# Side-chain swaps in a minibinder against a Gemmatimonadales PH domain-containing protein

The target is a PH domain-containing protein from a Gemmatimonadales bacterium.

Target sequence: MAGIQSVPFSIEPELSDIRKGWITITGVLRMDRGNVVLEYRTSFVEQSDIIERSISLDDLTRVEYRRGIFGAKLILQAKSLAVFDGMPGTSEDRLVLGIARRDRPAGKAIGWQLGTLLENRKLGRSSGESPSQP

Starting binder sequence: NSSRAERRVRRKARRLLKLLRFFKEAVENVDLTEEEKKKVDNFVSNLVKYFLENPDSDEDPPEDLYEEYQSVKRLLRRKYRERRRRRRRQ

Structure prediction before any mutation:
């Protein structure tokens, strides 16, 4: 899936959040040279303006794609609690992005690409030369 | 391999139970009309039926079950917004 650089996502409440209200995030995750960029709106009583959040790959430890019953999840694990601060639906150092059924191929491809980039950064950082290109 | 099938069934069951608990909790926290309650109940029944008929399947649920899921989520989200607006008025 060469050329896939973005995937739509949503963040829906978990059980603990539903008692406080039903805050949703909808947006697009895109890859941008060493960063993951989340462009999204929050929606509860009113819809927010578009918010852009840029996250360095150096701030992530793991990316995981999981298939579910009605869609999929793309899970971002961060190095510190502050990386996702202020986003609804985060728990500690984890951000769980819901991927719609129709977007699964893109979500899977992005998950694999990000995972590969993170592993390449670990290898380049720990012992020597990176691959000549990411 | 029956071990892979068993892990798949357990994973699906766990996800189903999480969904059922989610909808039970959501329904208990909003005011639904009788028609709206019936809509949610029909969806839950269809979801459970799908799981029971397809315990070991990797196939996606039917498109109409997916559409029901989305429709019920939209309904519940709207009801939560209405409840939150009432609480913000004092």
């Amino acid at each position: 899936m060469a050329g896939i650089q973005s995937v739509p996502f949503s963040i829906e409440p978990e059980l603990s959040d539903i008692r406080k209200g039903w805050i949703t995030i909808t947006g697009v995750l895109r890859m941008d040279r060493g960063n993951v960029v989340l462009e999204y709106r929050t929606s509860f009583v009113e819809q927010s303006d578009i918010i852009e959040r840029s996250i360095s790959l150096d701030d992530l430890t793991r990316v995981e794609y999981r298939r579910g019953i009605f869609g999929a999840k793309l899970i971002l694990q961060a190095k510190s609690l502050a990386v996702f601060d202020g986003m609804p639906g985060t728990s500690e150092d984890r951000l769980v992005l819901g991927i719609a059924r129709r977007d699964r191929p893109a979500g899977k491809a992005i998950g694999w690409q990000l995972g590969t980039l993170l592993e390449n950064r670990k290898l380049g950082r720990s012992s020597g030369e990176s691959p000549s290109q990411p | 391999n029956s071990s892979r099938a068993e892990r798949r069934v357990r994973r699906k069951a766990r996800r189903l139970l999480k969904l059922l608990r989610f909808f039970k909790e959501a329904v208990e926290n909003v005011d639904l009309t009788e028609e709206e309650k019936k809509k949610v109940d029909n969806f839950v029944s269809n979801l459970v039926k799908y799981f029971l008929e397809n315990p070991d399947s990797d196939e996606d649920p039917p498109e109409d079950l997916y559409e029901e899921y989305q429709s019920v989520k939209r309904l519940l989200r709207r009801k939560y917004r209405e409840r939150r607006r009432r609480r913000r008025r004092q």

Computation, not experiment, underlies every structure and every effect on binding described here.

## Leu19 to Phe, Glu25 to Ile, Phe43 to Ser and Leu65 to Pro

In the starting binder, Leu19, Phe43 and Leu65, each from a different helix, converge on target Phe70. Binder Glu25 lies against target Leu15 and forms a salt bridge with target Arg19.

Predicted binding deteriorates sharply after these swaps, and the mutant cannot be placed reliably on the target. Ser removes an aromatic neighbour of target Phe70, Pro may distort the third helix, and Ile cannot form a salt bridge, but their effects are inseparable.

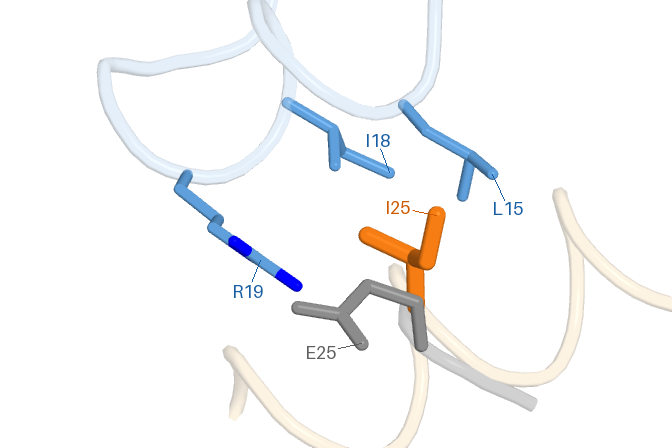
Glu25 to Ile, overlaid on the earlier pose near target Leu15, Ile18 and Arg19, with the old side chain gray, the new one orange and target residues blue. Dashes in these pictures mark polar contacts in a single prediction; the text follows the consensus of the predictions, so the two can differ.

## Arg15 to Lys, Leu16 to Phe, Phe22 to Asn and Arg81 to Val

Binder Arg15 hydrogen-bonds to the backbone of target Arg67 and rests on target Gly68 and Ile69, which binder Leu16 only grazes. Binder Phe22 covers target Leu15, Ile18 and Trp22, and binder Arg81 hydrogen-bonds to the backbone of target Phe44.

What this mutant does to predicted binding is reduce it. Its pose is uncertain. Placing a polar Asn against a hydrophobic patch is one plausible cost among several.

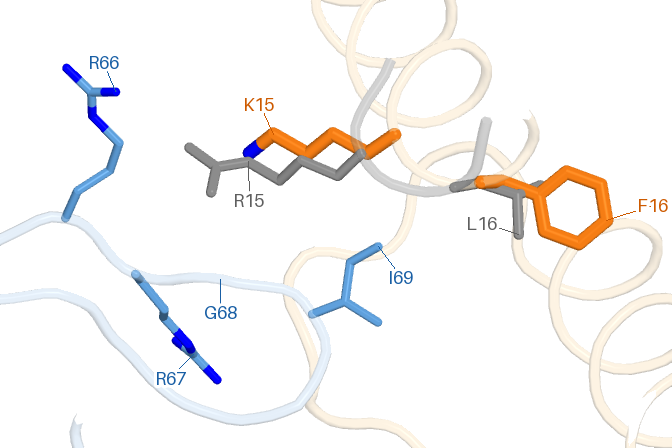
Arg15 to Lys and Leu16 to Phe, with target Arg66, Arg67, Gly68 and Ile69.

## Phe22 to Ile and Phe43 to Ile

Both swaps replace a binder ring with a branched aliphatic side chain. Phe22, in the first helix, meets the patch around target Trp22, while Phe43, in the second, meets target Phe70.

The mutant behaves in the model as a severely compromised binder, with no dependable pose. Ile is still hydrophobic, which suggests that size or shape matters at one or both positions.

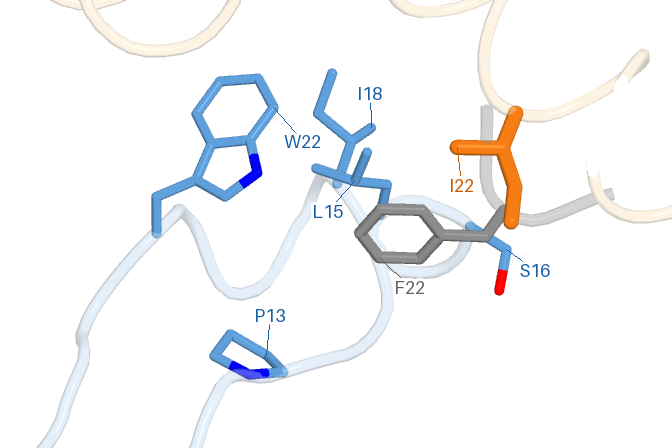
Phe22 to Ile, with target Pro13, Leu15, Ser16, Ile18 and Trp22.

## Leu16 to Val, Lys18 to Met, Leu19 to Ile and Phe22 to Val

These swaps all fall in the binder's first helix. Leu16 brushes target Ile69, Lys18 sits near the similarly charged target Lys73, Leu19 touches target Phe70, and Phe22 lies on target Leu15, Ile18 and Trp22.

The prediction: a worse binder. No trustworthy pose emerges. Any relief of charge repulsion may be outweighed by lost packing, or by the introduction of Val and Ile, whose branching next to the backbone suits helices poorly.

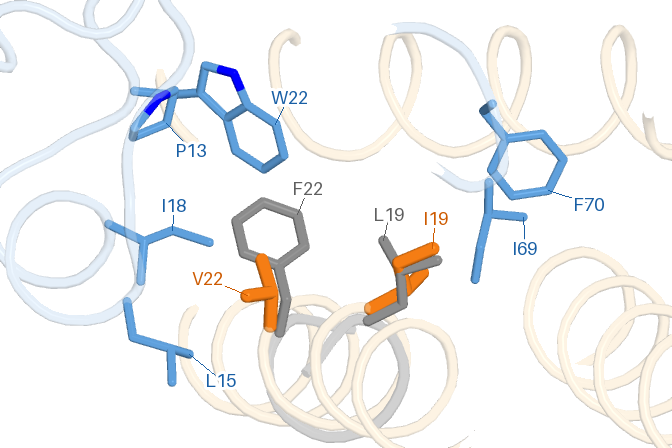
Phe22 to Val and Leu19 to Ile, overlaid on the earlier pose near target Pro13, Leu15, Ile18, Trp22, Ile69 and Phe70.

## Asp60 to Glu, Glu63 to Ser, Arg77 to Ile and Arg88 to Lys

Asp60, in a binder loop, forms salt bridges with target Arg67, Arg101 and Arg104, and binder Glu63 also pairs with target Arg101. Further along the binder's third helix, Arg77 rests on target Trp22 and Thr24, and Arg88 skims target Val45.

Scoring this mutant suggests poorer binding to the target. The model does not settle on a placement. Removing one acid and lengthening another could disturb pairing with the target's arginines, although the other swaps may contribute.

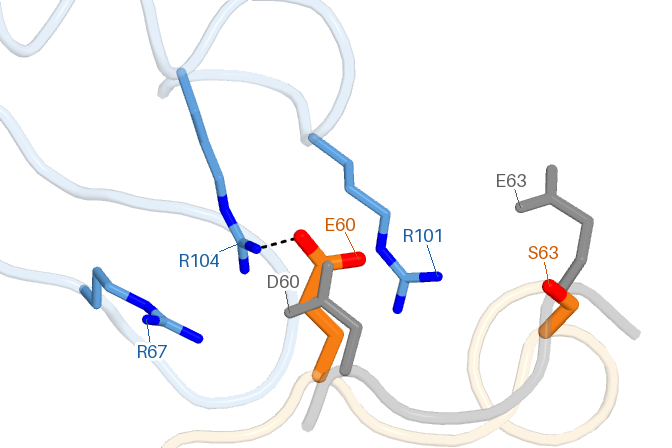
Asp60 to Glu and Glu63 to Ser, with target Arg67, Arg101 and Arg104.

## Phe22 to Leu

This swap alone changes the binder ring that spans target Leu15, Ile18 and Trp22.

Against the best design so far, still the starting binder, the mutant loses heavily on predicted affinity. Its position on the target is unresolved. Leu is hydrophobic and favors helices, so the likely deficit is the broad, flat surface of Phe. That reading also fits the mutants carrying Asn, Ile or Val here.

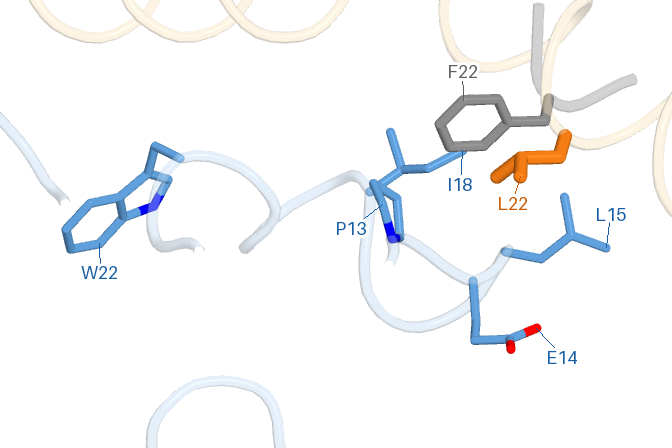
Phe22 to Leu, with target Pro13, Glu14, Leu15, Ile18 and Trp22.

## Leu76 to Ala

Binder Leu76 reaches from the third helix to target Trp22.

Modelled binding deteriorates after the swap, and no reliable complex is obtained. Ala is probably too short to help enclose the target's indole ring.

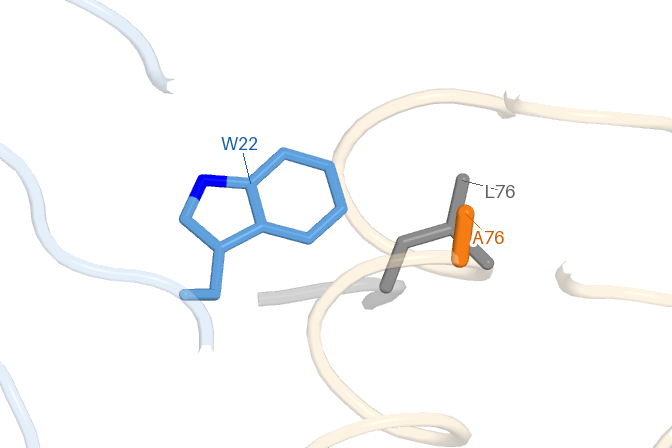
Leu76 to Ala, with target Trp22.

## Leu65 to Phe

Leu65, early in the binder's third helix, is among the side chains surrounding target Phe70.

The computed effect of this swap is to reduce binding. The pose is doubtful, so the cause can only be inferred: a larger, rigid ring may crowd a pocket that Leu already fits.

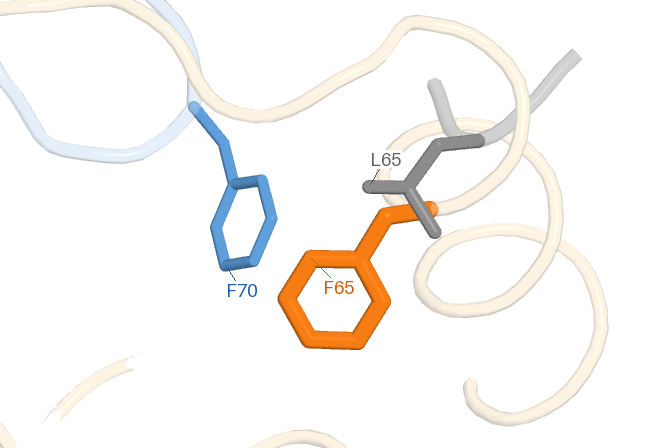
Leu65 to Phe, with target Phe70.

## Arg15 to Trp and Arg77 to Ile

Binder Arg15 lies along target Arg67, Gly68 and Ile69, while binder Arg77 lies on target Trp22 and Thr24. Both swaps exchange a flexible, charged side chain for a hydrophobic one.

This mutant behaves computationally as a compromised binder and lacks a convincing pose. Either site may need a polar tip, but the pair does not reveal which.

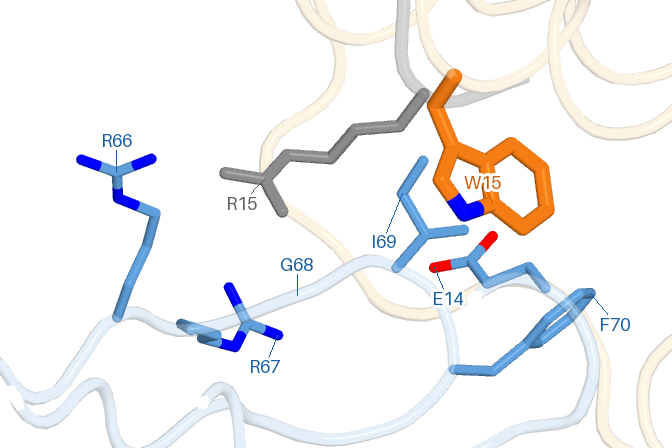
Arg15 to Trp, with target Glu14 and Arg66 through Phe70.

## Ala26 to Met, Asp60 to Glu, Leu76 to Val and Arg84 to Lys

Binder Ala26 sits at the fringe of target Ile18 and Trp22, and binder Leu76 contacts that same tryptophan. Binder Asp60 pairs with the target's arginine cluster, while binder Arg84 hydrogen-bonds to the backbone of target Lys20 and leans on target Phe44.

The modelled result: a worse binder. Its placement is uncertain. Shortening binder Leu76 could hurt as it does with Ala, but Val is not tested alone.

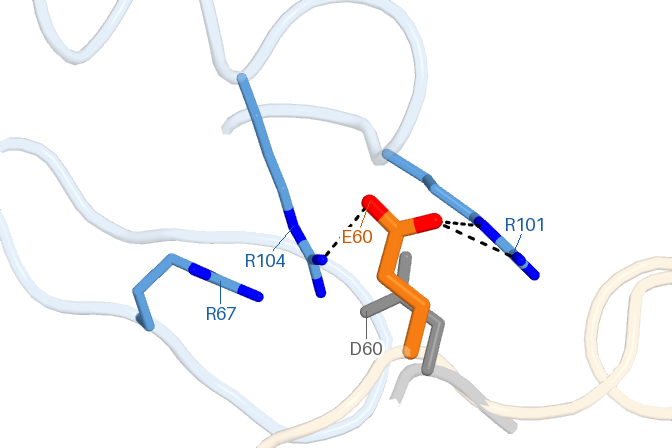
Asp60 to Glu, with target Arg67, Arg101 and Arg104.

## Leu47 to Ala and Asp60 to Leu

Leu47, in the binder's second helix, touches target Phe70. Binder Asp60 offers a negative charge to target Arg67, Arg101 and Arg104.

Scoring the pair suggests much poorer binding, and no credible pose results. The swaps probably weaken both the hydrophobic pocket and the charge pairing, in unknown proportions.

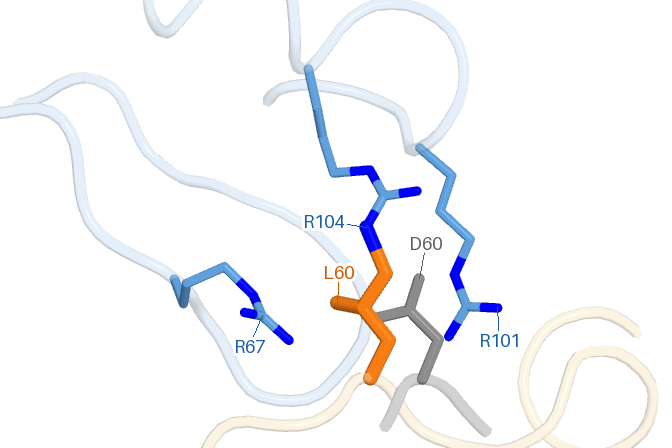
Asp60 to Leu, with target Arg67, Arg101 and Arg104.

## Arg15 to Glu

This swap reverses the charge of the binder residue that rests on target Gly68 and Ile69 and hydrogen-bonds to the backbone of target Arg67.

Against the best design so far, the mutant wins on predicted affinity, and the swap is carried forward. Glu15 keeps the packing and now hydrogen-bonds to the backbone of target Ile69. Binder Phe22 gains contact with target Pro13, and binder Lys18 no longer sits close to target Lys73, although binder Arg11 now meets the like-charged target Arg66.

An acid probably suits this stretch because target Arg66, Arg67 and Lys73 make it positive, and a carboxylate can accept a hydrogen bond from a backbone amide. Neither Lys nor Trp, tried earlier alongside other swaps, offers those properties.

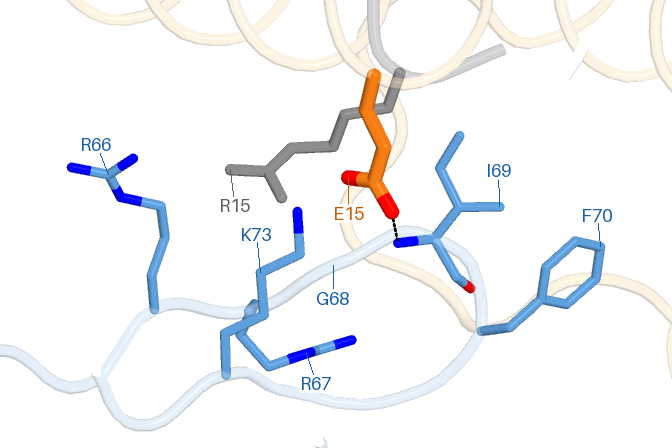
Arg15 to Glu, with target Arg66 through Phe70 and Lys73.

## Tyr80 to Phe

Tyr80, in the binder's third helix, covers target Ile18, Gly21 and Trp22. The swap removes only its hydroxyl.

Predicted binding improves, and the swap is kept along with Glu15. Phe80 touches the same target residues, while binder Glu25 loses its salt bridge and packing with target Arg19. The contacts do not explain the gain, though a ring without a polar group may be easier to bury here.

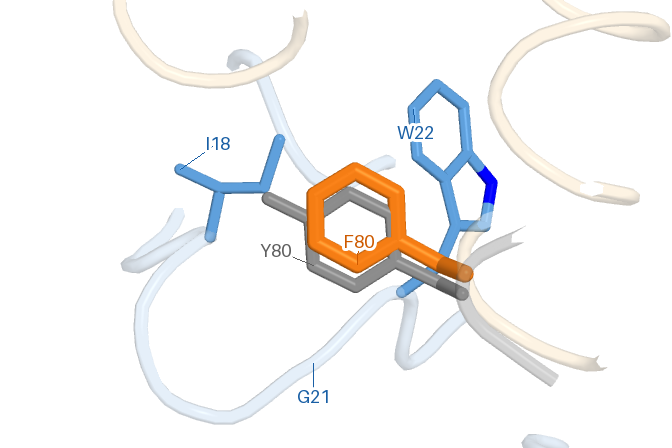
Tyr80 to Phe, with target Ile18, Gly21 and Trp22.

## Val27 to Ala and Arg77 to Lys

Val27, in the binder's first helix, has no persistent contact with the target. In the best design so far, binder Arg77 rests on target Trp22.

What the pair does to computed binding is improve it, and both swaps are retained. Lys77 stays on target Trp22 and adds a salt bridge with target Glu12 and a hydrogen bond to target Thr24. Binder Ala27 remains out of contact, but binder Arg21 and Glu25 gain packing on target Leu15, as does binder Ala26 on target Trp22. Binder Tyr69 and Lys73 lose their polar links to target Glu14, and binder Arg81 loses its hydrogen bond to target Phe44.

Lys may suit the site by laying its hydrocarbon stem on the ring while its amine reaches polar partners, which Ile could not do. Ala27 may nevertheless share the credit.

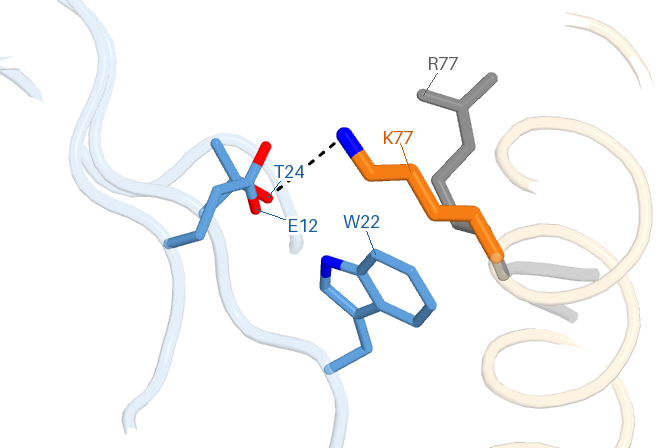
Arg77 to Lys, with target Glu12, Trp22 and Thr24.

## Leu16 to Ala, Glu28 to Lys, Glu59 to Asp and Gln70 to Leu

These binder positions are peripheral. Leu16 grazes target Ile69, Glu59 in the loop grazes target Arg67, and Glu28 and Gln70 make no lasting contact.

The prediction: a better binder, so all four swaps are carried forward. Ala16 still only brushes target Ile69, and the other new side chains have no stable target partner. Binder Phe22 gains packing on target Leu15 as binder Arg21 loses it, binder Phe23 reaches target Trp22, and binder Arg8 approaches the like-charged target Arg67. The benefit may be indirect, through how the helices settle, and cannot be assigned to one swap.

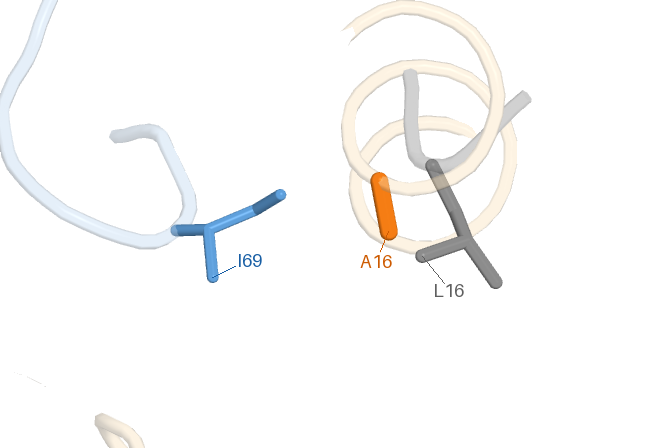
Leu16 to Ala, with target Ile69.

## Glu68 to Ala

Glu68 lies in the binder's third helix without a consistent target contact.

Scoring the swap suggests essentially unchanged binding, and it is not adopted. Ala68 also stays clear of the target, which probably explains the tolerance. Binder Arg8 is no longer close to target Arg67, with no evident benefit.

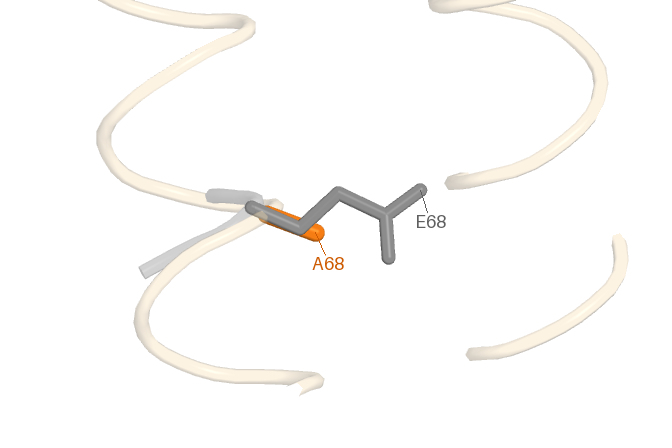
Glu68 to Ala, with no target residue near enough to be drawn.

## The resulting design and what the target favors

The best design overall carries Arg15 to Glu, Leu16 to Ala, Val27 to Ala, Glu28 to Lys, Glu59 to Asp, Gln70 to Leu, Arg77 to Lys and Tyr80 to Phe. It is predicted to bind far better than the starting binder, and its interface is modelled with confidence.

Final binder sequence: NSSRAERRVRRKAREALKLLRFFKEAAKNVDLTEEEKKKVDNFVSNLVKYFLENPDSDDDPPEDLYEEYLSVKRLLKRKFRERRRRRRRQ

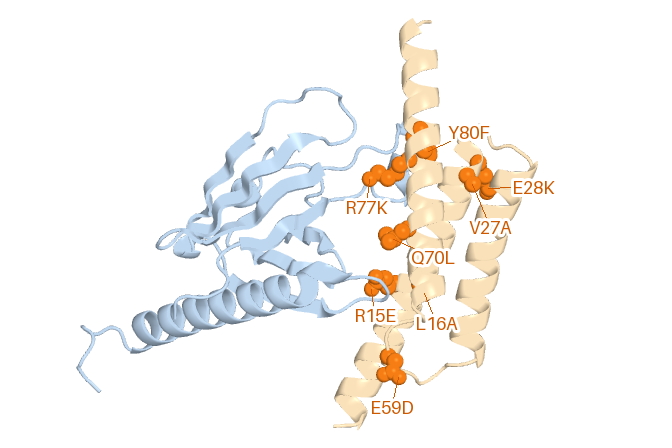
The whole final complex, with the target pale blue, the binder pale orange and side chains that differ from the start as orange spheres.

The predictions favor close hydrophobic packing at two sites. Around target Leu15, Ile18 and Trp22, they favor Phe at binder positions 22 and 80, supported by Leu76. Target Phe70 is enclosed by binder Leu19, Phe43, Leu47, Pro61, Tyr66 and Tyr69, and nearby position 65 does better with Leu than with Phe.

Around these sites, the predictions favor complementary charge. Binder Glu15 lies along the target's basic stretch at Gly68 and Ile69, and binder Asp58, Asp60 and Glu63 pair with target Arg67, Arg104 and Arg101, respectively. Binder Lys73 and Lys77 meet target Glu12, although Lys77 is never tested alone.

The clearest changes to avoid, by these predictions, are trading the binder's Phe22 for an aliphatic side chain, trimming its Leu76 and enlarging its Leu65. Replacing binder Asp60 or shrinking the side chains around target Phe70 also appears unfavorable, though that evidence comes only from combined swaps.